An arginine on one helix of the target, a DNA-binding protein from Fusobacterium, meets both CDR1 and CDR3 of the starting nanobody. All structures and binding changes described here are computed, not measured at the bench.

Target sequence: MDNKNKRSGRKTGKITVGMNHEEYIFYKLSRLSKVDKKLARAMVRDLGVWTSPKKAAAYLTKYVSTIYEKINSKEIFAKKVGNKYLILTESLVLLLEGIDN

Starting nanobody: QVQLVESGGGVVQTGDSLMLSCTVSGHIDGLYIVGWFRQTPRKQREFVAAIRWSTGYAIYGNSVKGRFTVSRDNAKNMVYLRMNSLKPEDTAVYFCAVHDDLGLLPESPEDYDYWGQGTQVTVSS

Numbering is sequential along each chain, not by an antibody scheme. That arginine is target R41, and the binder's CDR2 lies against target E22, E23, F26, W50 and L88. Each step makes substitutions in the parent sequence, the best nanobody so far, and is compared with it.

Problem: What does D29Y+D101R, in CDR1 and CDR3, do?

Solution: It brings a large predicted loss. The aspartates form salt bridges with target R41 and K37, respectively, and the variant cannot be placed reliably. Removing both acids and adding a positive charge plausibly clashes with this basic patch, though neither substitution can be blamed alone.

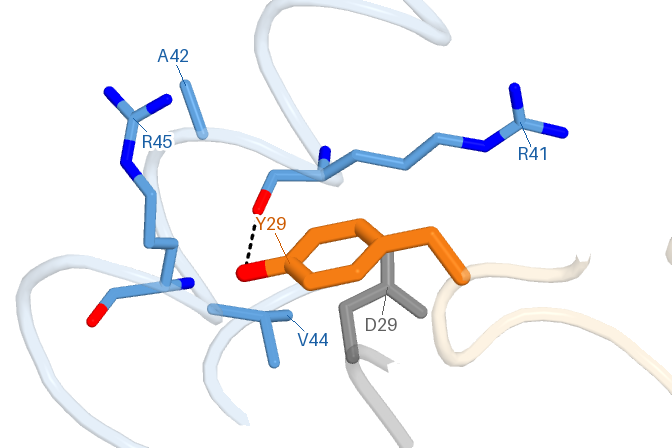
D29Y, with the old side chain gray, the new one orange, and target R41, V44 and R45 blue. The close-ups each come from a single predicted structure, whose polar contacts are dashed; the text follows the consensus of the predictions, so the two can differ.

Problem: How does L104R in CDR3 fare?

Solution: It underperforms in silico. Leucine rests against target Y27, whereas arginine only grazes F26 and S30, apparently giving up a nonpolar contact for little in return.

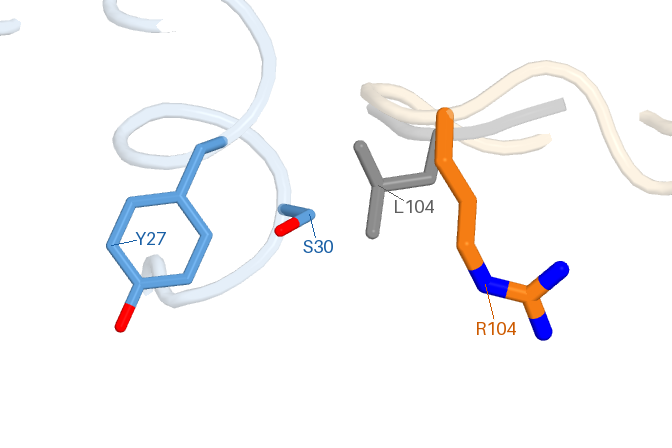
L104R beside target Y27 and S30.

Problem: What happens with D101H in CDR3?

Solution: The calculation disfavors it. The salt bridge to target K37 disappears, and histidine merely brushes R41. A mostly neutral ring is probably a poor replacement for a carboxylate facing lysine.

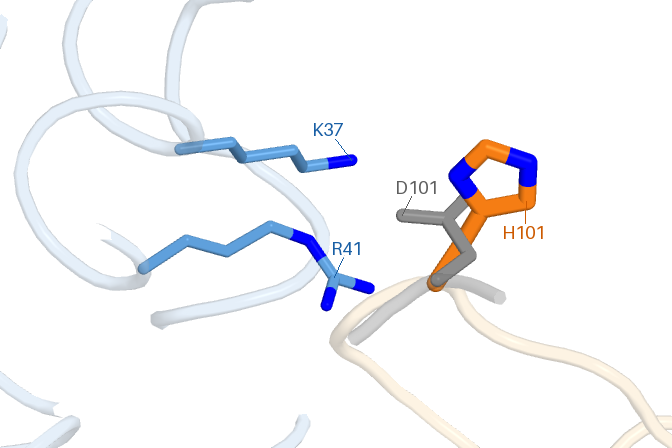
D101H with target K37 and R41.

Problem: What about L102I, next along the loop?

Solution: This is a predicted gain, and it enters the parent sequence. Leucine lies against target K37, while isoleucine reaches L29 and makes a backbone hydrogen bond with K37. Binder R52 also gains a salt bridge to target E22. Branching nearer the backbone may seat the loop better.

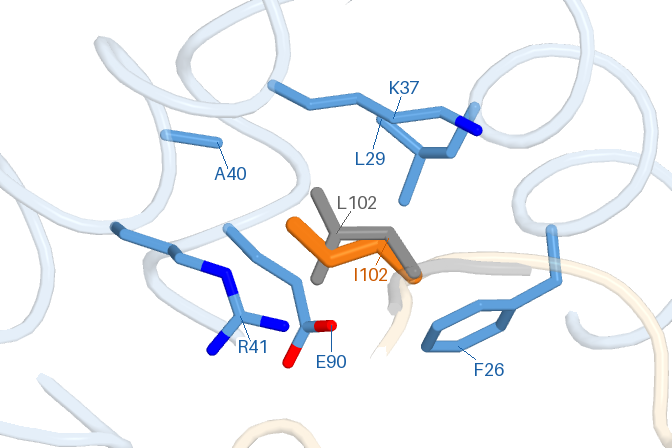
L102I among target F26, L29, K37 and A40.

Problem: How does D29F in CDR1 compare?

Solution: It is predicted to be deleterious. Phenylalanine gives up the salt bridge to target R41 and finds no lasting contact, and binder S54 loses its backbone hydrogen bond to target W50. The negative charge seems to matter here.

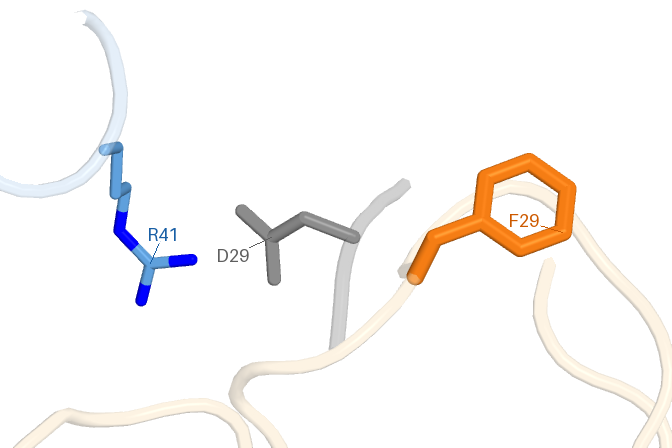
D29F near target R41.

Problem: What follows from Y57S+E107R, in CDR2 and CDR3?

Solution: The pair outperforms the parent sequence in silico, and both are kept. Tyrosine lies across target E22 and E23 and hydrogen-bonds to E23, while the smaller serine bonds to E22. Binder position 107 has no persistent contact before or after. This step alone cannot divide the credit.

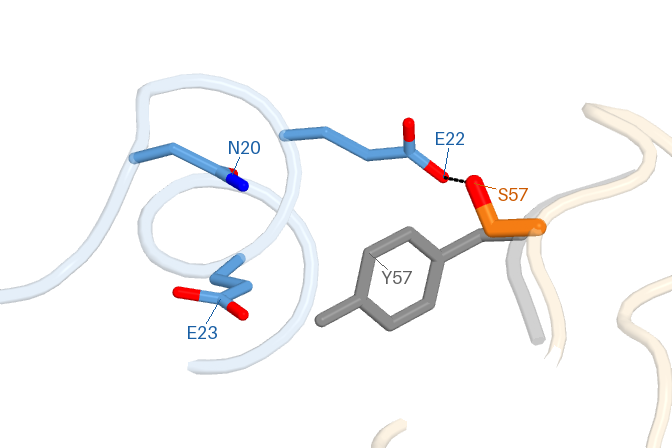
Y57S with target N20, E22 and E23.

Problem: What if S57Y restores the tyrosine while binder R107 stays?

Solution: The result is a predicted loss. Tyrosine recovers its old contacts with target E22 and E23 at the cost of serine's hydrogen bond to E22. Serine is therefore favored in its own right, perhaps because its short reach suits E22.

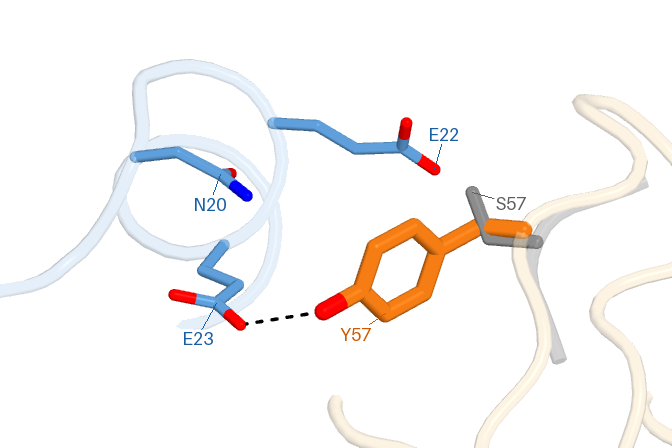
S57Y with target N20, E22 and E23.

Problem: What is the effect of T55V in CDR2?

Solution: It is disfavored by the calculation. Valine keeps threonine's packing against target E22, F26, W50 and L88, but has no hydroxyl to bond with E22. Binder R52 also loses its salt bridge to E22, and binder S54 its backbone bond to W50. The hydroxyl may thus organize the loop's polar contacts.

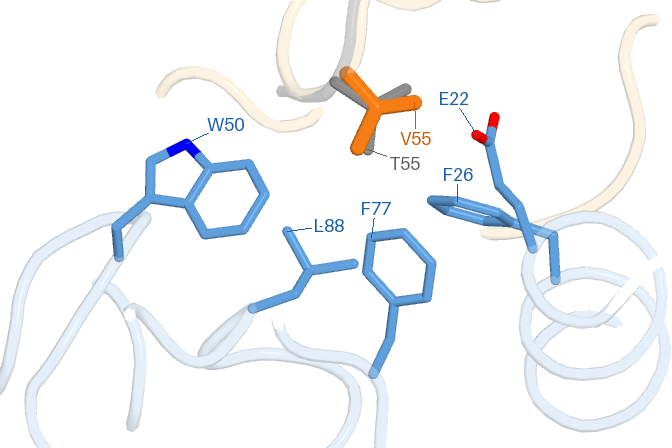
T55V among target E22, F26, W50 and L88.

Problem: How does R52K+L104S, in CDR2 and CDR3, turn out?

Solution: It underperforms badly in silico, with no dependable binding geometry. In the parent sequence, R52 pairs with target E22 and leans on F26, while L104 meets target Y27. Lysine keeps the charge without the flat guanidinium group, and serine removes nonpolar surface. Either or both could be responsible.

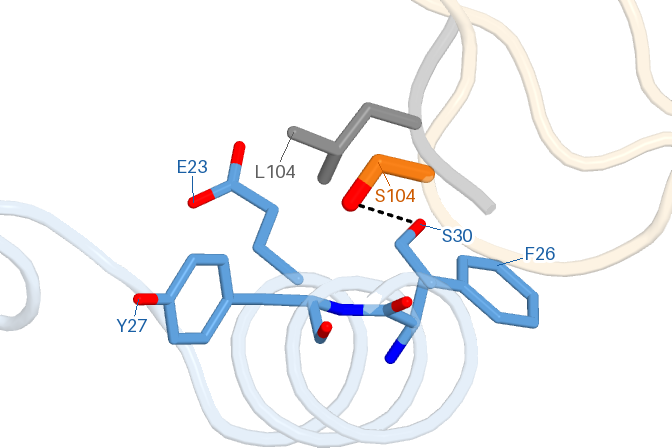
L104S near target E23, F26, Y27 and S30.

Problem: What does L31F do in CDR1?

Solution: A loss is predicted. Leucine nestles against target R41, V44 and E90, but phenylalanine holds no stable contact. The rigid ring may be too bulky for this spot.

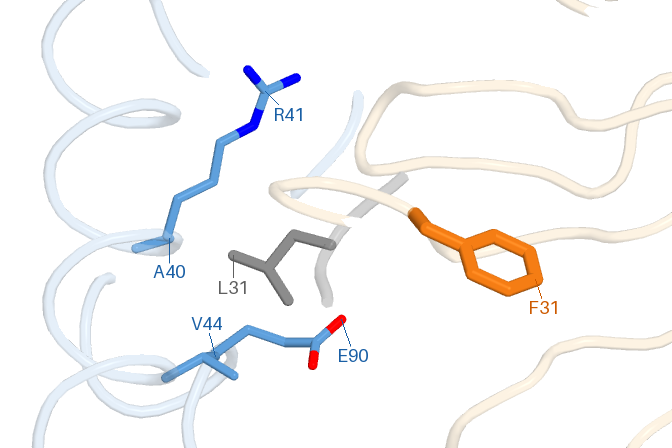
L31F with target A40, R41, V44 and E90.

Problem: And I102F in CDR3?

Solution: It is predicted to be deleterious. Phenylalanine still touches target L29 and K37 and adds A40 and R41, while binder L31 regains a backbone hydrogen bond to R41 seen in the starting design. However, the backbone bond to K37 is lost, which may outweigh the wider contact.

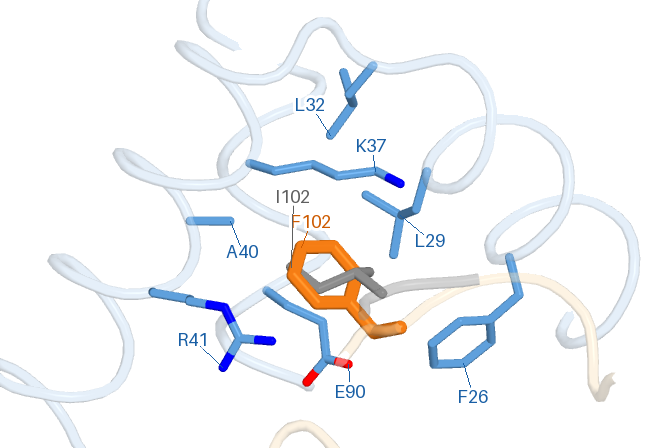
I102F among target L29, K37, A40 and R41.

Problem: How does L31N in CDR1 fare?

Solution: It underperforms in silico. Asparagine touches and hydrogen-bonds to target E90 but lets go of R41 and V44, and binder T55 loses contact with target L88. The new polar bond apparently does not repay the lost packing.

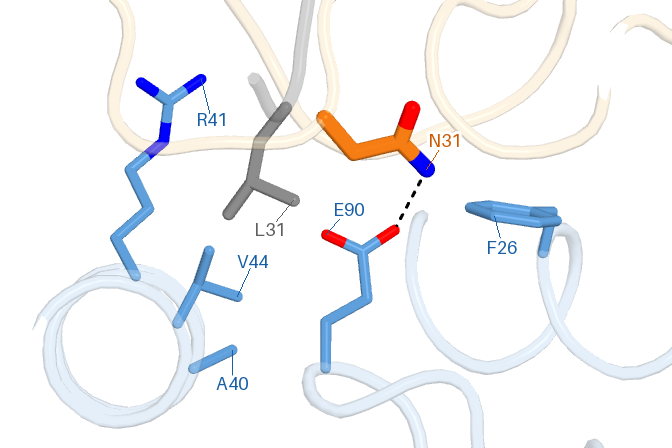
L31N beside target R41, V44 and E90.

Problem: What comes of L31Q+G103I, in CDR1 and CDR3?

Solution: The calculation strongly disfavors the pair and finds no trustworthy pose. Glutamine puts an amide where leucine meets target R41, V44 and E90. Isoleucine adds bulk where glycine just skims target F26 and S30, and may also strain the loop. Their effects cannot be separated.

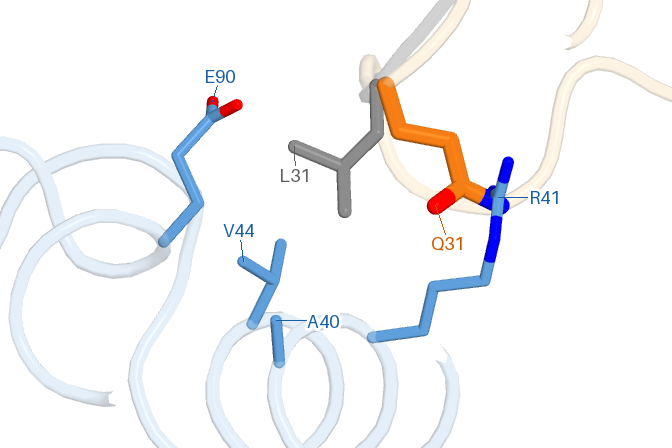
L31Q, with the variant laid onto the earlier design's pose, near target R41, V44 and E90.

Problem: What happens when S57Y+I102L returns these CDR2 and CDR3 positions to their starting residues?

Solution: The predicted loss is large. Tyrosine again lies on target E22 and E23, bonding to E23 instead of E22. Leucine still touches target K37 but loses L29 and the backbone bond to K37, although binder L31 recovers its backbone bond to target R41. Since S57Y alone costs less, both positions appear to contribute.

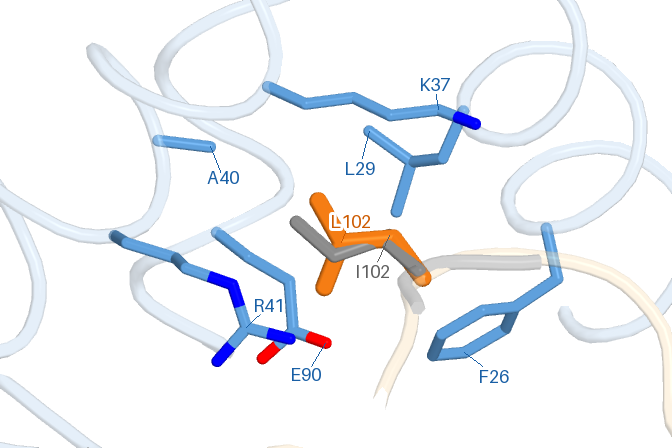
I102L among target F26, L29, K37 and A40.

Problem: How does L31I in CDR1 compare?

Solution: It is predicted to be beneficial and joins the parent sequence. Isoleucine keeps leucine's contacts with target R41, V44 and E90 and adds the backbone hydrogen bond to R41. The same nonpolar volume, branched differently, may position the main chain better.

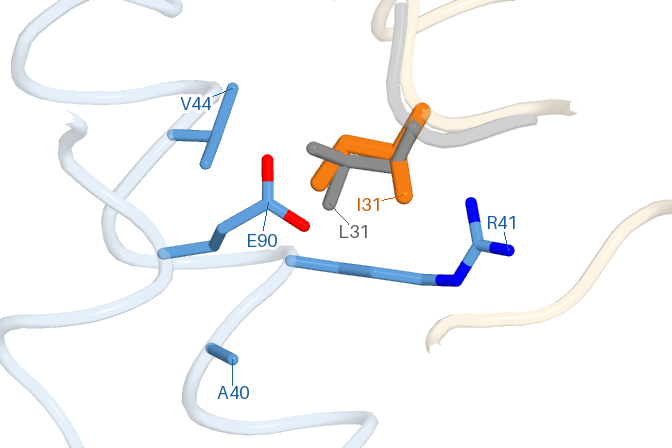
L31I with target A40, R41, V44 and E90.

Problem: What does S54A do in CDR2?

Solution: It is predicted to be neutral, and the parent sequence keeps serine. Both residues make the backbone hydrogen bond with target W50, which suggests that the hydroxyl is dispensable.

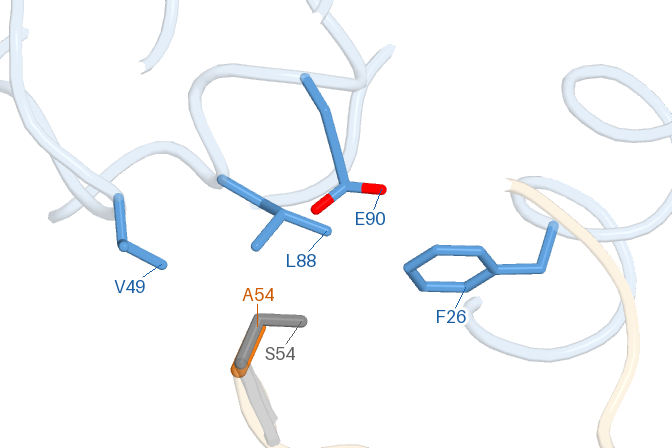
S54A near target F26, V49, L88 and E90.

The best design overall carries L31I+Y57S+L102I+E107R. It far outperforms the starting nanobody in silico, and its interface is predicted with confidence.

Final sequence: QVQLVESGGGVVQTGDSLMLSCTVSGHIDGIYIVGWFRQTPRKQREFVAAIRWSTGSAIYGNSVKGRFTVSRDNAKNMVYLRMNSLKPEDTAVYFCAVHDDIGLLPRSPEDYDYWGQGTQVTVSS

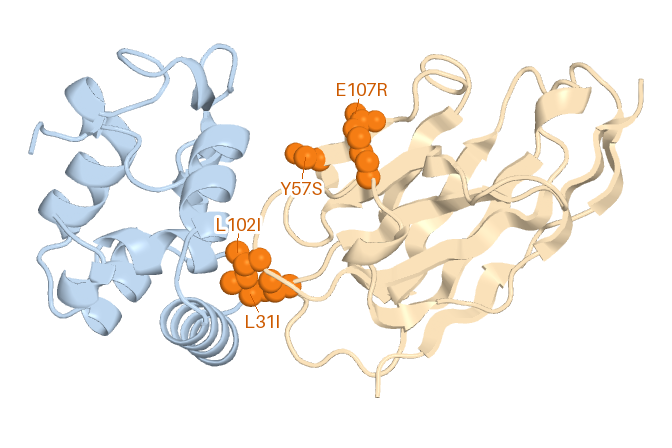
The whole final complex, with the target pale blue, the binder pale orange, and side chains that differ from the start as orange spheres.

The predictions favor a binder that meets this target's basic patch with acids: D29 and D100 facing target R41, and D101 facing K37. Beside them, they favor medium-sized aliphatic side chains. Isoleucine does best of those tried at binder position 31, against target R41, V44 and E90, and at 102, against target L29 and K37. Binder L104 covers target F26 and Y27.

In CDR2, the favored design surrounds target E22 with the positive charge of binder R52 and the small hydroxyl side chains of T55 and S57, while position 54 accepts serine or alanine. Binder R107 has no demonstrated role at the interface. The calculations argue against replacing the acids at 29 and 101, putting aromatic rings at 31, 57 or 102, removing the hydroxyl at 55, and making 31 or 104 polar.